The target is the flagellar assembly factor FliW from Sulfurimonas denitrificans.

Target sequence: MKFDVCVPILGFENVKEVTLEKIDDAFMRMESSNDEHISFTLINPFALREYDFEIPDATQKLLEIDEKSNILILNIAIIQTPVEDTVVNFIGPMIFNTDNNKAAQLVLSESTKYGVAEKISLYLKK

Starting nanobody (VHH), numbered sequentially along the chain: QLQLVESGGGLVQPGGSLRLSCEASGFDFKYLQDGWYRQAPGKQRELVAFIYNDDFTFYADSVKGRFTISRDNAKNTVYLQMNSLRPEDTAIYYCAAEAFRGLRVTNYWGKGTPVTVSS

Structure prediction before any mutation:
Amino acid sequence: MKFDVCVPILGFENVKEVTLEKIDDAFMRMESSNDEHISFTLINPFALREYDFEIPDATQKLLEIDEKSNILILNIAIIQTPVEDTVVNFIGPMIFNTDNNKAAQLVLSESTKYGVAEKISLYLKK
Amino acid sequence: QLQLVESGGGLVQPGGSLRLSCEASGFDFKYLQDGWYRQAPGKQRELVAFIYNDDFTFYADSVKGRFTISRDNAKNTVYLQMNSLRPEDTAIYYCAAEAFRGLRVTNYWGKGTPVTVSS
Repeated sequence: MKFDVCVPILGFENVKEVTLEKIDDAFMRMESSNDEHISFTLINPFALREYDFEIPDATQKLLEIDEKSNILILNIAIIQTPVEDTVVNFIGPMIFNTDNNKAAQLVLSESTKYGVAEKISLYLKK
Repeated sequence: QLQLVESGGGLVQPGGSLRLSCEASGFDFKYLQDGWYRQAPGKQRELVAFIYNDDFTFYADSVKGRFTISRDNAKNTVYLQMNSLRPEDTAIYYCAAEAFRGLRVTNYWGKGTPVTVSS
């Protein structure tokens, strides 16, 4: 799947177009179409922990989303060895509108609830 | 308020089949993604399968070709058809859903349904 980045990824503002594909059981890959050396590993944050947030009106307008839209939420992960030490950025979810192929990074304003590098091993047990 | 209720678990012999159901109840809202997870005693919870937009499905390698996830949007129900069951499939199976309602994205979990595969 190919997406236009309408709200930049923090620190990667030159990435304007990405492709999204499955890697394996838990992870997806997001690759820049315009710089093949830039890629991100993504994970479904809702599978890891309790997670909720508002999508601000400005982000909704840029993504062209409403309550009927098909959106996909994935968060950037930094893979570690062993994989249980992998860290996830819960402050900066990626939002993909799969109806119109627009993507955005949302930076959450209430960062005290969530960390930028949280180990997944803290959330996998129950 | 959204509730997820799993059903269809039980005791089955190796090679048998079960169909799990997860029914959502509450006010109408958009489901973004539905998934089945499982946790065996002494193990971490793992993703089994998920479905997004009725067309995009994912399966853990351990269940590919044996399990099928599907969704009936008219009934707000997601299913897991489990075929060729093995003792290692023994676990509590949990349904989870991501809901988009108003300006919010939130996740919900069911309480689980036990599945035991043994002779």

Nothing here has been assayed, and all structures and effects on binding are a model's predictions.

Candidate 1 carries L32W/Y52L, enlarging a side chain in CDR1 and removing an aromatic ring from CDR2. The starting nanobody, its parent, cannot be placed reliably on FliW, so Leu32 and Tyr52 have no assignable contacts. The candidate is a poorer predicted binder. Its own placement is also uncertain, leaving the result unexplained.

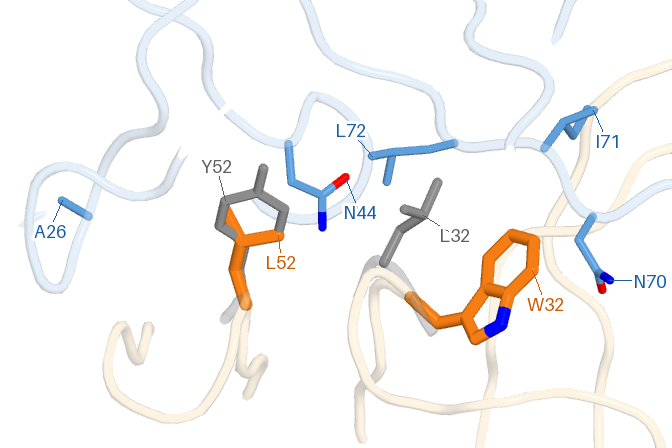
L32W/Y52L, with the old binder laid onto the new pose, old side chains in gray, new ones in orange, and target residues, including Asn44, Ile71 and Leu72, in blue. Only one of the repeated predictions is pictured each time, with dashes for its possible hydrogen bonds; the discussion ignores those that don't recur across predictions.

Candidate 2 changes two adjacent polar residues in CDR3 of the starting design, T106N/N107V, neither with a known partner. Predicted binding is essentially unchanged. The complex remains ill defined, and the mutations are not kept.

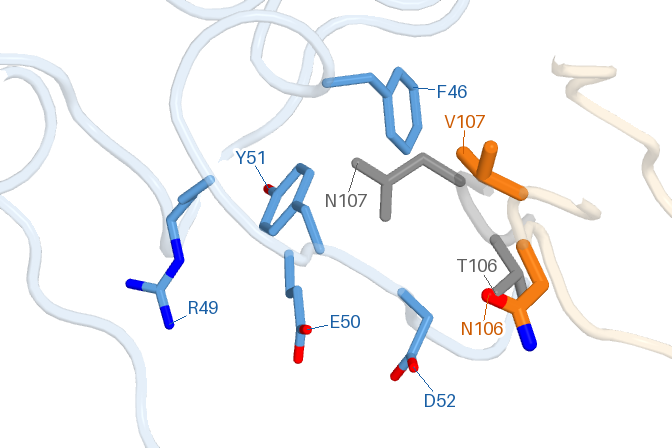
T106N/N107V with target Phe46, Tyr51 and Asp52.

Candidate 3, F100N/T106K, removes an aromatic ring from CDR3 and adds a positive charge, again at positions with undetermined contacts. The pair is predicted to impair binding. The loss of hydrophobic surface may matter, but there is no dependable structure to support this, and the mutations are not tested separately.

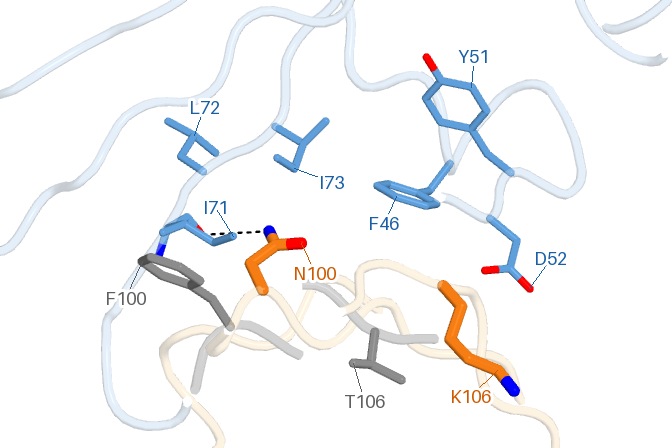
F100N/T106K with target Phe46, Asp52 and Ile71, the old binder overlaid on the new pose.

Candidate 4 has the single CDR3 mutation V105K, at a valine whose surroundings are unresolved in the parent. It is predicted to bind worse. The lysine cannot be placed with confidence either, although the result suggests that this position suits a compact hydrophobic side chain better than a long, charged one.

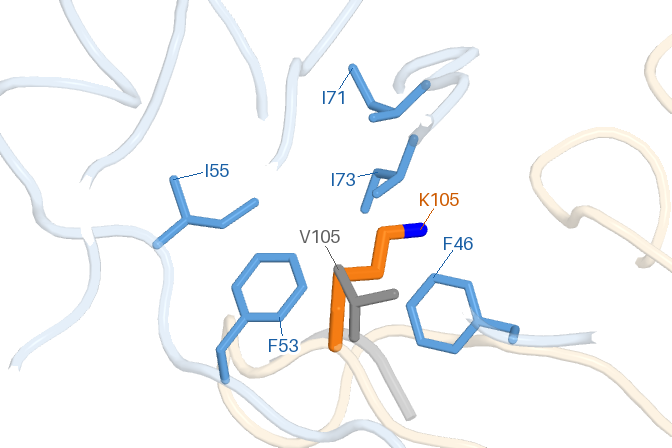
V105K with target Phe46, Phe53, Ile55 and Ile73.

Candidate 5 combines CDR1 and CDR2 mutations in K30Y/Q33K/N53Y, relocating a positive charge and adding two aromatic rings. None of the original residues has an established contact. The result is a poorer predicted binder, with an orientation too uncertain to reveal a cause.

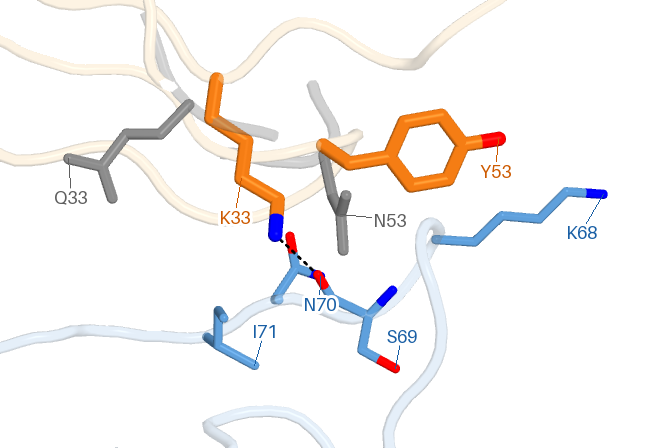
Q33K/N53Y with target Lys68, Ser69, Asn70 and Ile71, the old binder overlaid on the new pose.

Candidate 6, Q33L/Y52F, removes the hydrogen-bonding groups of Gln33 in CDR1 and Tyr52 in CDR2, whose partners are likewise unknown. This is predicted to impair binding. No trustworthy contacts emerge, but since side-chain size changes little, one or both polar groups may be useful.

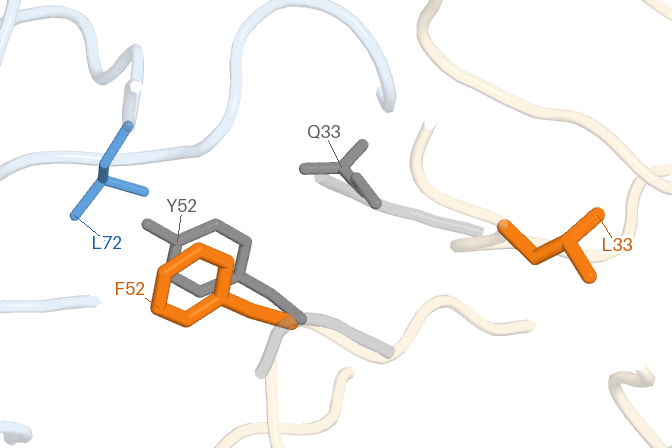
Q33L/Y52F with target Leu72, the old binder overlaid on the new pose.

Candidate 7 introduces N107F into CDR3 of the starting design, where Asn107 has no defined partner. It is a better predicted binder and becomes the parent. The nanobody now takes a well-defined position, with Phe107 against target Phe46. Covering this hydrophobic ring with another ring probably provides an anchor that asparagine, or the smaller valine of candidate 2, does not.

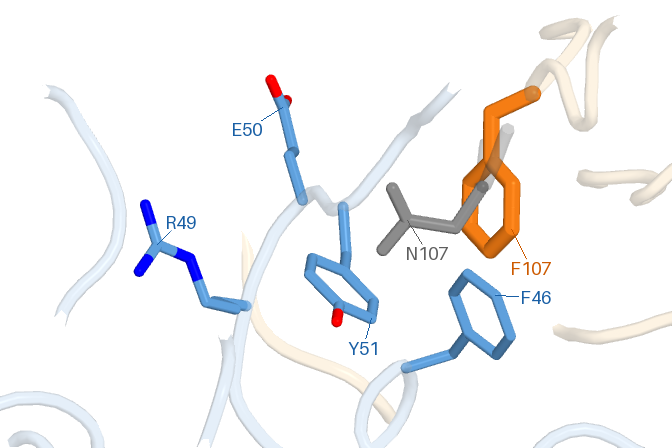
N107F with target Phe46, Arg49, Glu50 and Tyr51.

Candidate 8 adds R101Y in CDR3, where Arg101 lies against target Glu67. It is predicted to bind about as well as the parent and is not retained. Tyr101 also rests on Glu67, suggesting that this contact does not require a positive charge. Binder Tyr52 gains contact with target Ile73, and binder Asp61 forms a salt bridge with target Lys126, without evident net benefit.

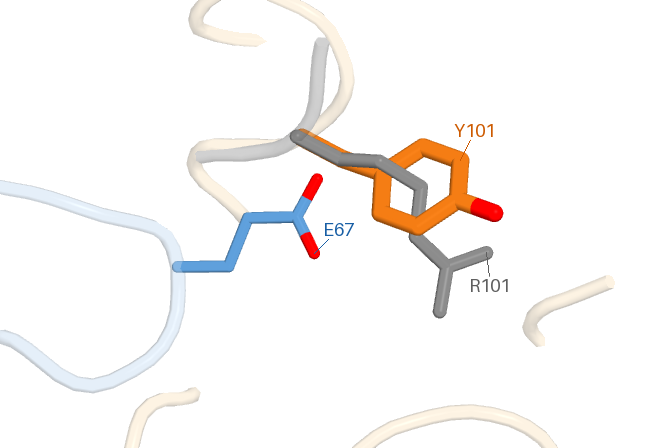
R101Y with target Glu67.

Candidate 9 carries F58D/R101Y. In the parent, Phe58 of CDR2 contacts target Ala26, Met28 and Asn44, while Arg101 meets target Glu67. The pair is predicted to improve binding slightly and is carried forward. Asp58 forms a salt bridge with target Lys22, and Tyr101 keeps the Glu67 contact. The nanobody shifts, so that its Gln33 hydrogen-bonds to the backbone of target Ile71, and its Tyr37 exchanges a hydrogen bond to the target Phe46 backbone for one to Asn44. Because R101Y alone is neutral, the small gain probably comes from F58D and its charge pairing.

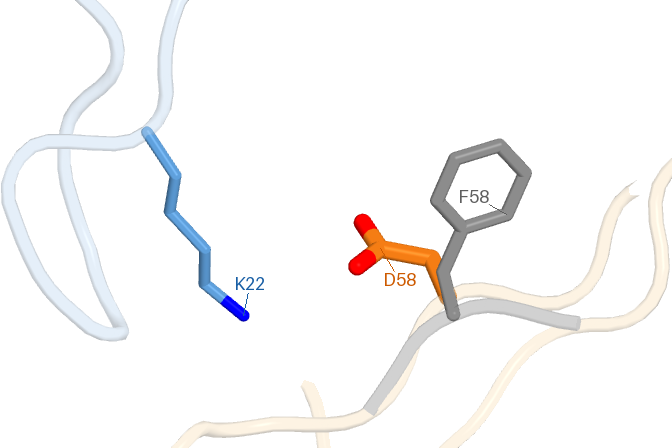
F58D with target Lys22, the old binder overlaid on the new pose.

Candidate 10 is N53L/E98W. Asn53 in CDR2 touches target Asn70 and hydrogen-bonds to target Asp99, whereas Glu98 in CDR3 only grazes target Ile71 and Ile73. The candidate is predicted to bind slightly worse. Leu53 meets target Met1 and Leu72, and Trp98 lies against target Phe46 while hydrogen-bonding to the Tyr51 backbone. The nanobody moves, losing the hydrogen bonds just gained by Gln33 and Tyr37. Lost polar contacts may outweigh the added hydrophobic ones.

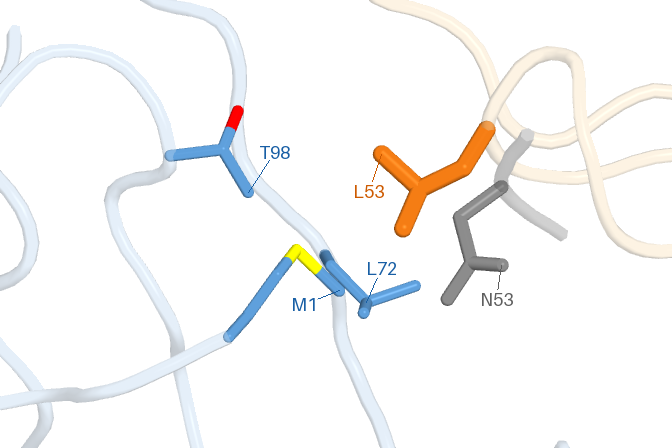
N53L with target Met1, Leu72 and Thr98, the old binder overlaid on the new pose.

Candidate 11, Y31W/E98F, enlarges the CDR1 tyrosine that rests on target Lys68 and again replaces the loosely engaged Glu98. It is a poorer predicted binder. The complex is no longer reliably defined, so contacts cannot show which mutation is responsible.

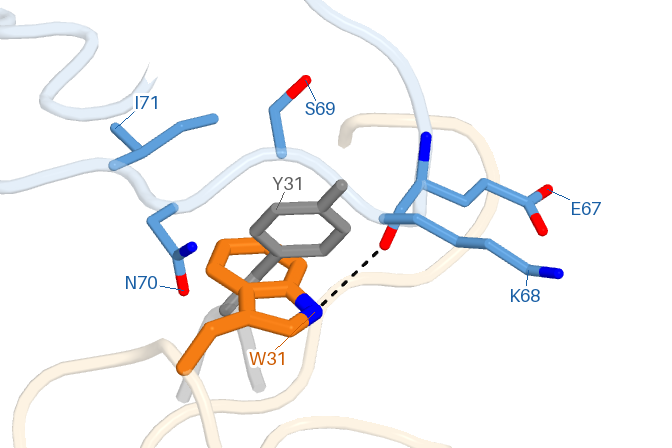
Y31W with target Glu67, Lys68 and Asn70, the old binder overlaid on the new pose.

Candidate 12, Y101R/T106S, restores the arginine beside target Glu67 and trims a CDR3 threonine that just reaches target Asp52. It is a slightly better predicted binder and replaces the parent. Both new residues keep their predecessors' contacts. Elsewhere, binder Trp109 leaves target Phe46 and Ala47, and binder Arg104 approaches the like-charged target Lys113. These changes do not explain the gain.

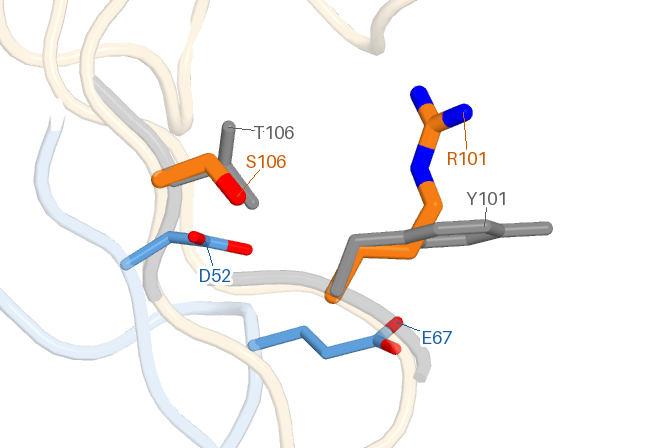
Y101R/T106S with target Asp52 and Glu67.

Candidate 13 carries L32I/F107S. Leu32 has no persistent partner, while Phe107 covers target Phe46. The mutations are predicted to impair binding. Ile32 reaches target Ile71, and Ser107 still touches Phe46 while hydrogen-bonding to the backbone of target Tyr51. The binder is repositioned, however, parting its Tyr31 from target Lys68 and its Gln33 from target Asn70 and Ile71. Removing the ring at Phe46 without a replacement is a plausible cost, though L32I may contribute.

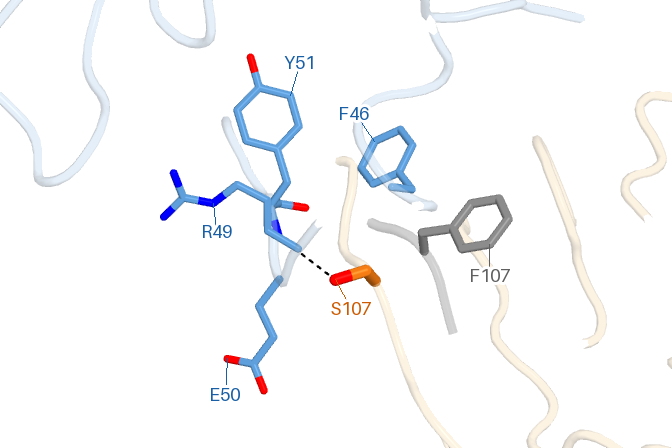
F107S with target Phe46, Arg49, Glu50 and Tyr51.

Candidate 14, K30H/L32I/R101Y, changes two CDR1 residues that lack stable contacts, along with the arginine at target Glu67. It is predicted to bind worse. His30 lies along target Lys68, Ser69 and Asn70, hydrogen-bonding to Asn70 and the Ser69 backbone, while Ile32 meets target Ile71 and Tyr101 only brushes Glu67. Once again the binder shifts and its Tyr31 and Gln33 lose their previous partners. Both L32I candidates show this pattern, so the β-branched isoleucine may displace CDR1, although it is not tested alone.

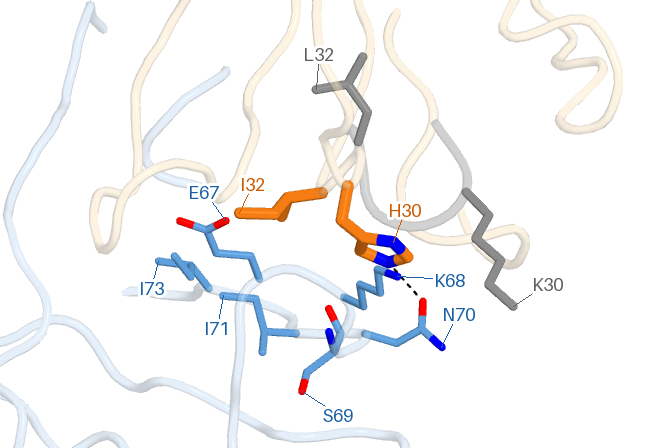
K30H/L32I with target Lys68, Ser69, Asn70 and Ile71, the old binder overlaid on the new pose.

Candidate 15 isolates E98F. In this parent, Glu98 makes only glancing contact with target Phe46, Ile71, Leu72 and Ile73. The mutation yields a poorer predicted binder. Phe98 does settle against Phe46 and Ile73, but binder Gln33 trades its hydrogen bond to the target Ile71 backbone for one to the Ser69 backbone. A ring suits this hydrophobic patch chemically, yet with Phe107 already there it may be hard to accommodate without disturbing its neighbors.

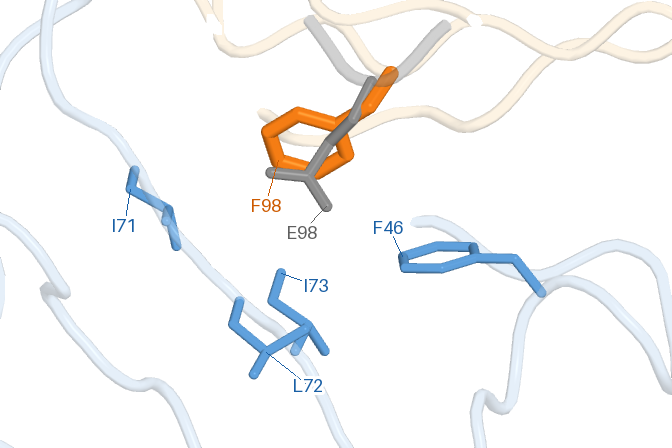
E98F with target Phe46, Ile71, Leu72 and Ile73.

Candidate 16 is K30H/R101Y/L103G, still built on candidate 12. Lys30 has no regular partner, Arg101 contacts target Glu67, and Leu103 in CDR3 shares a main-chain hydrogen bond with target Ile55. The combination is predicted to improve binding and becomes the parent. His30 rests on target Lys68 and hydrogen-bonds to Asn70, while Tyr101 and Gly103 preserve the earlier contacts. Binder Glu98 now sits against target Phe46 and binder Val105 against target Ile73, and like charges separate, including binder Arg104 and target Lys113. Glycine may let CDR3 seat more closely while keeping its backbone bond. The contrast with candidate 14 points to adding L103G, keeping Leu32, or both, but isolates neither.

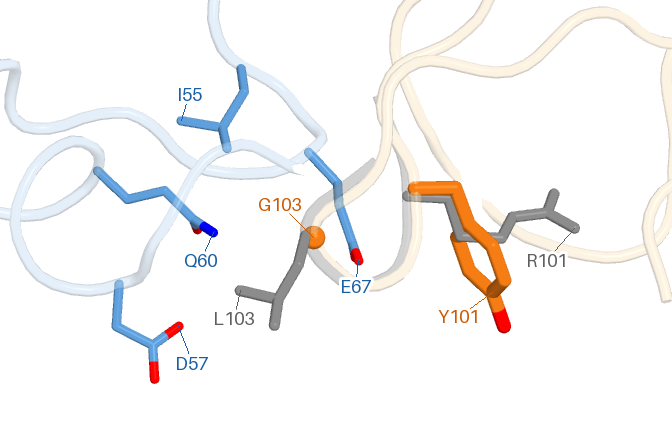
R101Y/L103G with target Ile55, Asp57, Gln60 and Glu67.

Candidate 17 carries E98F/F107S. In the new parent, Glu98 lies against target Phe46, and Phe107 no longer has a consistent contact. The candidate is predicted to bind far better, and both mutations are kept. Phe98 takes over the Phe46 contact, while Ser107 remains unengaged. Binder Phe50 also reaches Phe46, binder Leu47 meets target Ala47, and binder Tyr52 hydrogen-bonds to target Asn44. A likely reading is that a ring suits Phe46 better than a carboxylate, and that shrinking residue 107 makes room for it. This would fit the poorer predictions with rings at both positions (candidates 10, 11 and 15) or at neither (candidate 13). The mutations inherited from candidate 16 may also be needed.

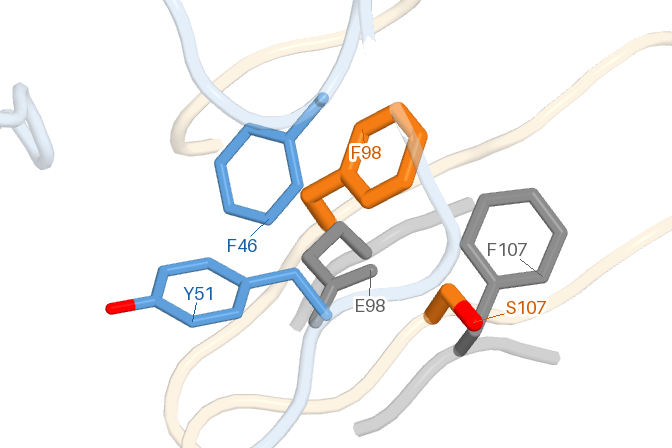
E98F/F107S with target Phe46 and Tyr51.

Candidate 18, N53S/F56S, shortens two CDR2 side chains. Asn53 now hydrogen-bonds to target Thr98, and Phe56 leans on target Lys22. Predicted binding stays about the same, and the parent is retained. Ser53 touches target Asn70 and hydrogen-bonds to the Ile71 backbone, whereas Ser56 finds no lasting partner. Hydrogen bonds from binder Tyr52 and Asp58 are lost, while contacts with target Ser69 and Lys125 appear, so gains and losses may cancel.

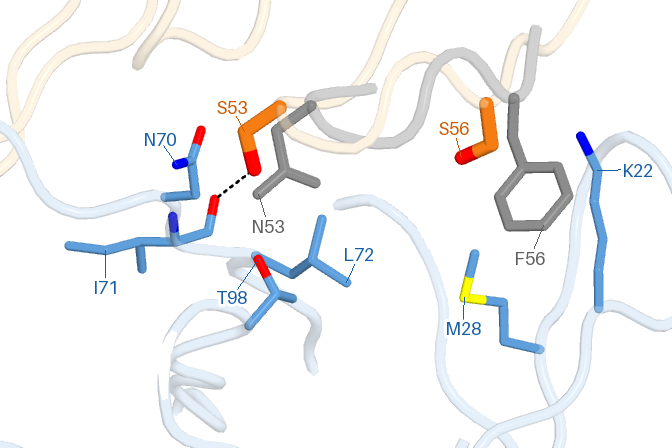
N53S/F56S with target Lys22, Asn70, Ile71 and Thr98.

The best design overall is candidate 17, which differs from the start by K30H/F58D/E98F/R101Y/L103G/T106S/N107S. It is a far better predicted binder than the starting nanobody, and its interface is modelled with confidence.

Final sequence: QLQLVESGGGLVQPGGSLRLSCEASGFDFHYLQDGWYRQAPGKQRELVAFIYNDDFTDYADSVKGRFTISRDNAKNTVYLQMNSLRPEDTAIYYCAAFAFYGGRVSSYWGKGTPVTVSS

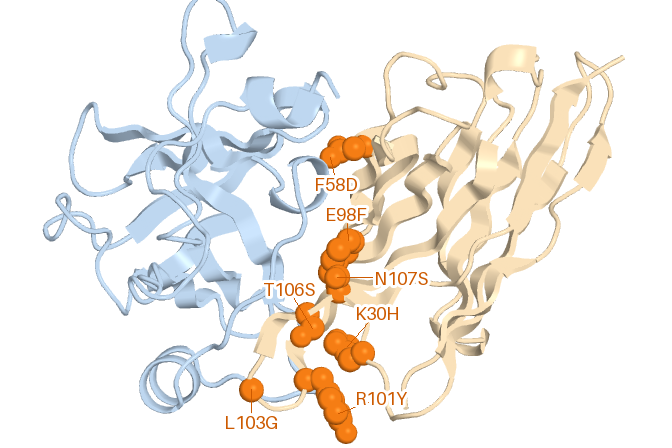
The whole final complex, with the target in pale blue, the binder in pale orange and the side chains that differ from the start as orange spheres.

For FliW, the predictions favor a binder that covers the hydrophobic surface around target Phe46. An aromatic ring at binder position 98 or 107 serves this purpose, and the best arrangement pairs Phe98 with a small Ser107, supported by binder Phe50. Two further CDR3 positions appear to need hydrophobic side chains: Val105 sits among target Phe46, Phe53, Ile55 and Ile73, and Phe100 lies against a patch that includes target Ile55, Ile65 and Ile71. The loop is also held through its main chain, with Gly103 and Val105 hydrogen-bonding to the backbones of target Ile55 and Phe53, respectively.

Around this core, the predictions favor polar and complementary charged groups. In the final model, binder Gln33 and Tyr37 hydrogen-bond to the backbones of target Ile73 and Phe46, and binder Tyr52 to target Asn44. Binder Asp58, Lys64 and Arg104 form salt bridges with target Lys22, Asp25 and Asp52, respectively. Binder position 101 accepts arginine or tyrosine, and positions 53 and 56 together tolerate serine.

The predictions disfavor lysine at binder position 105 and adding a ring at 98 while Phe107 remains. Less certainly, since these changes come only in combinations, they also disfavor replacing Leu32 with isoleucine or tryptophan, making position 100 polar, and stripping the polar groups from Gln33 and Tyr52. New contacts alone do not ensure better predicted binding, particularly when they displace existing ones, and a mutation disfavored in one parent can be favored once its neighbors change.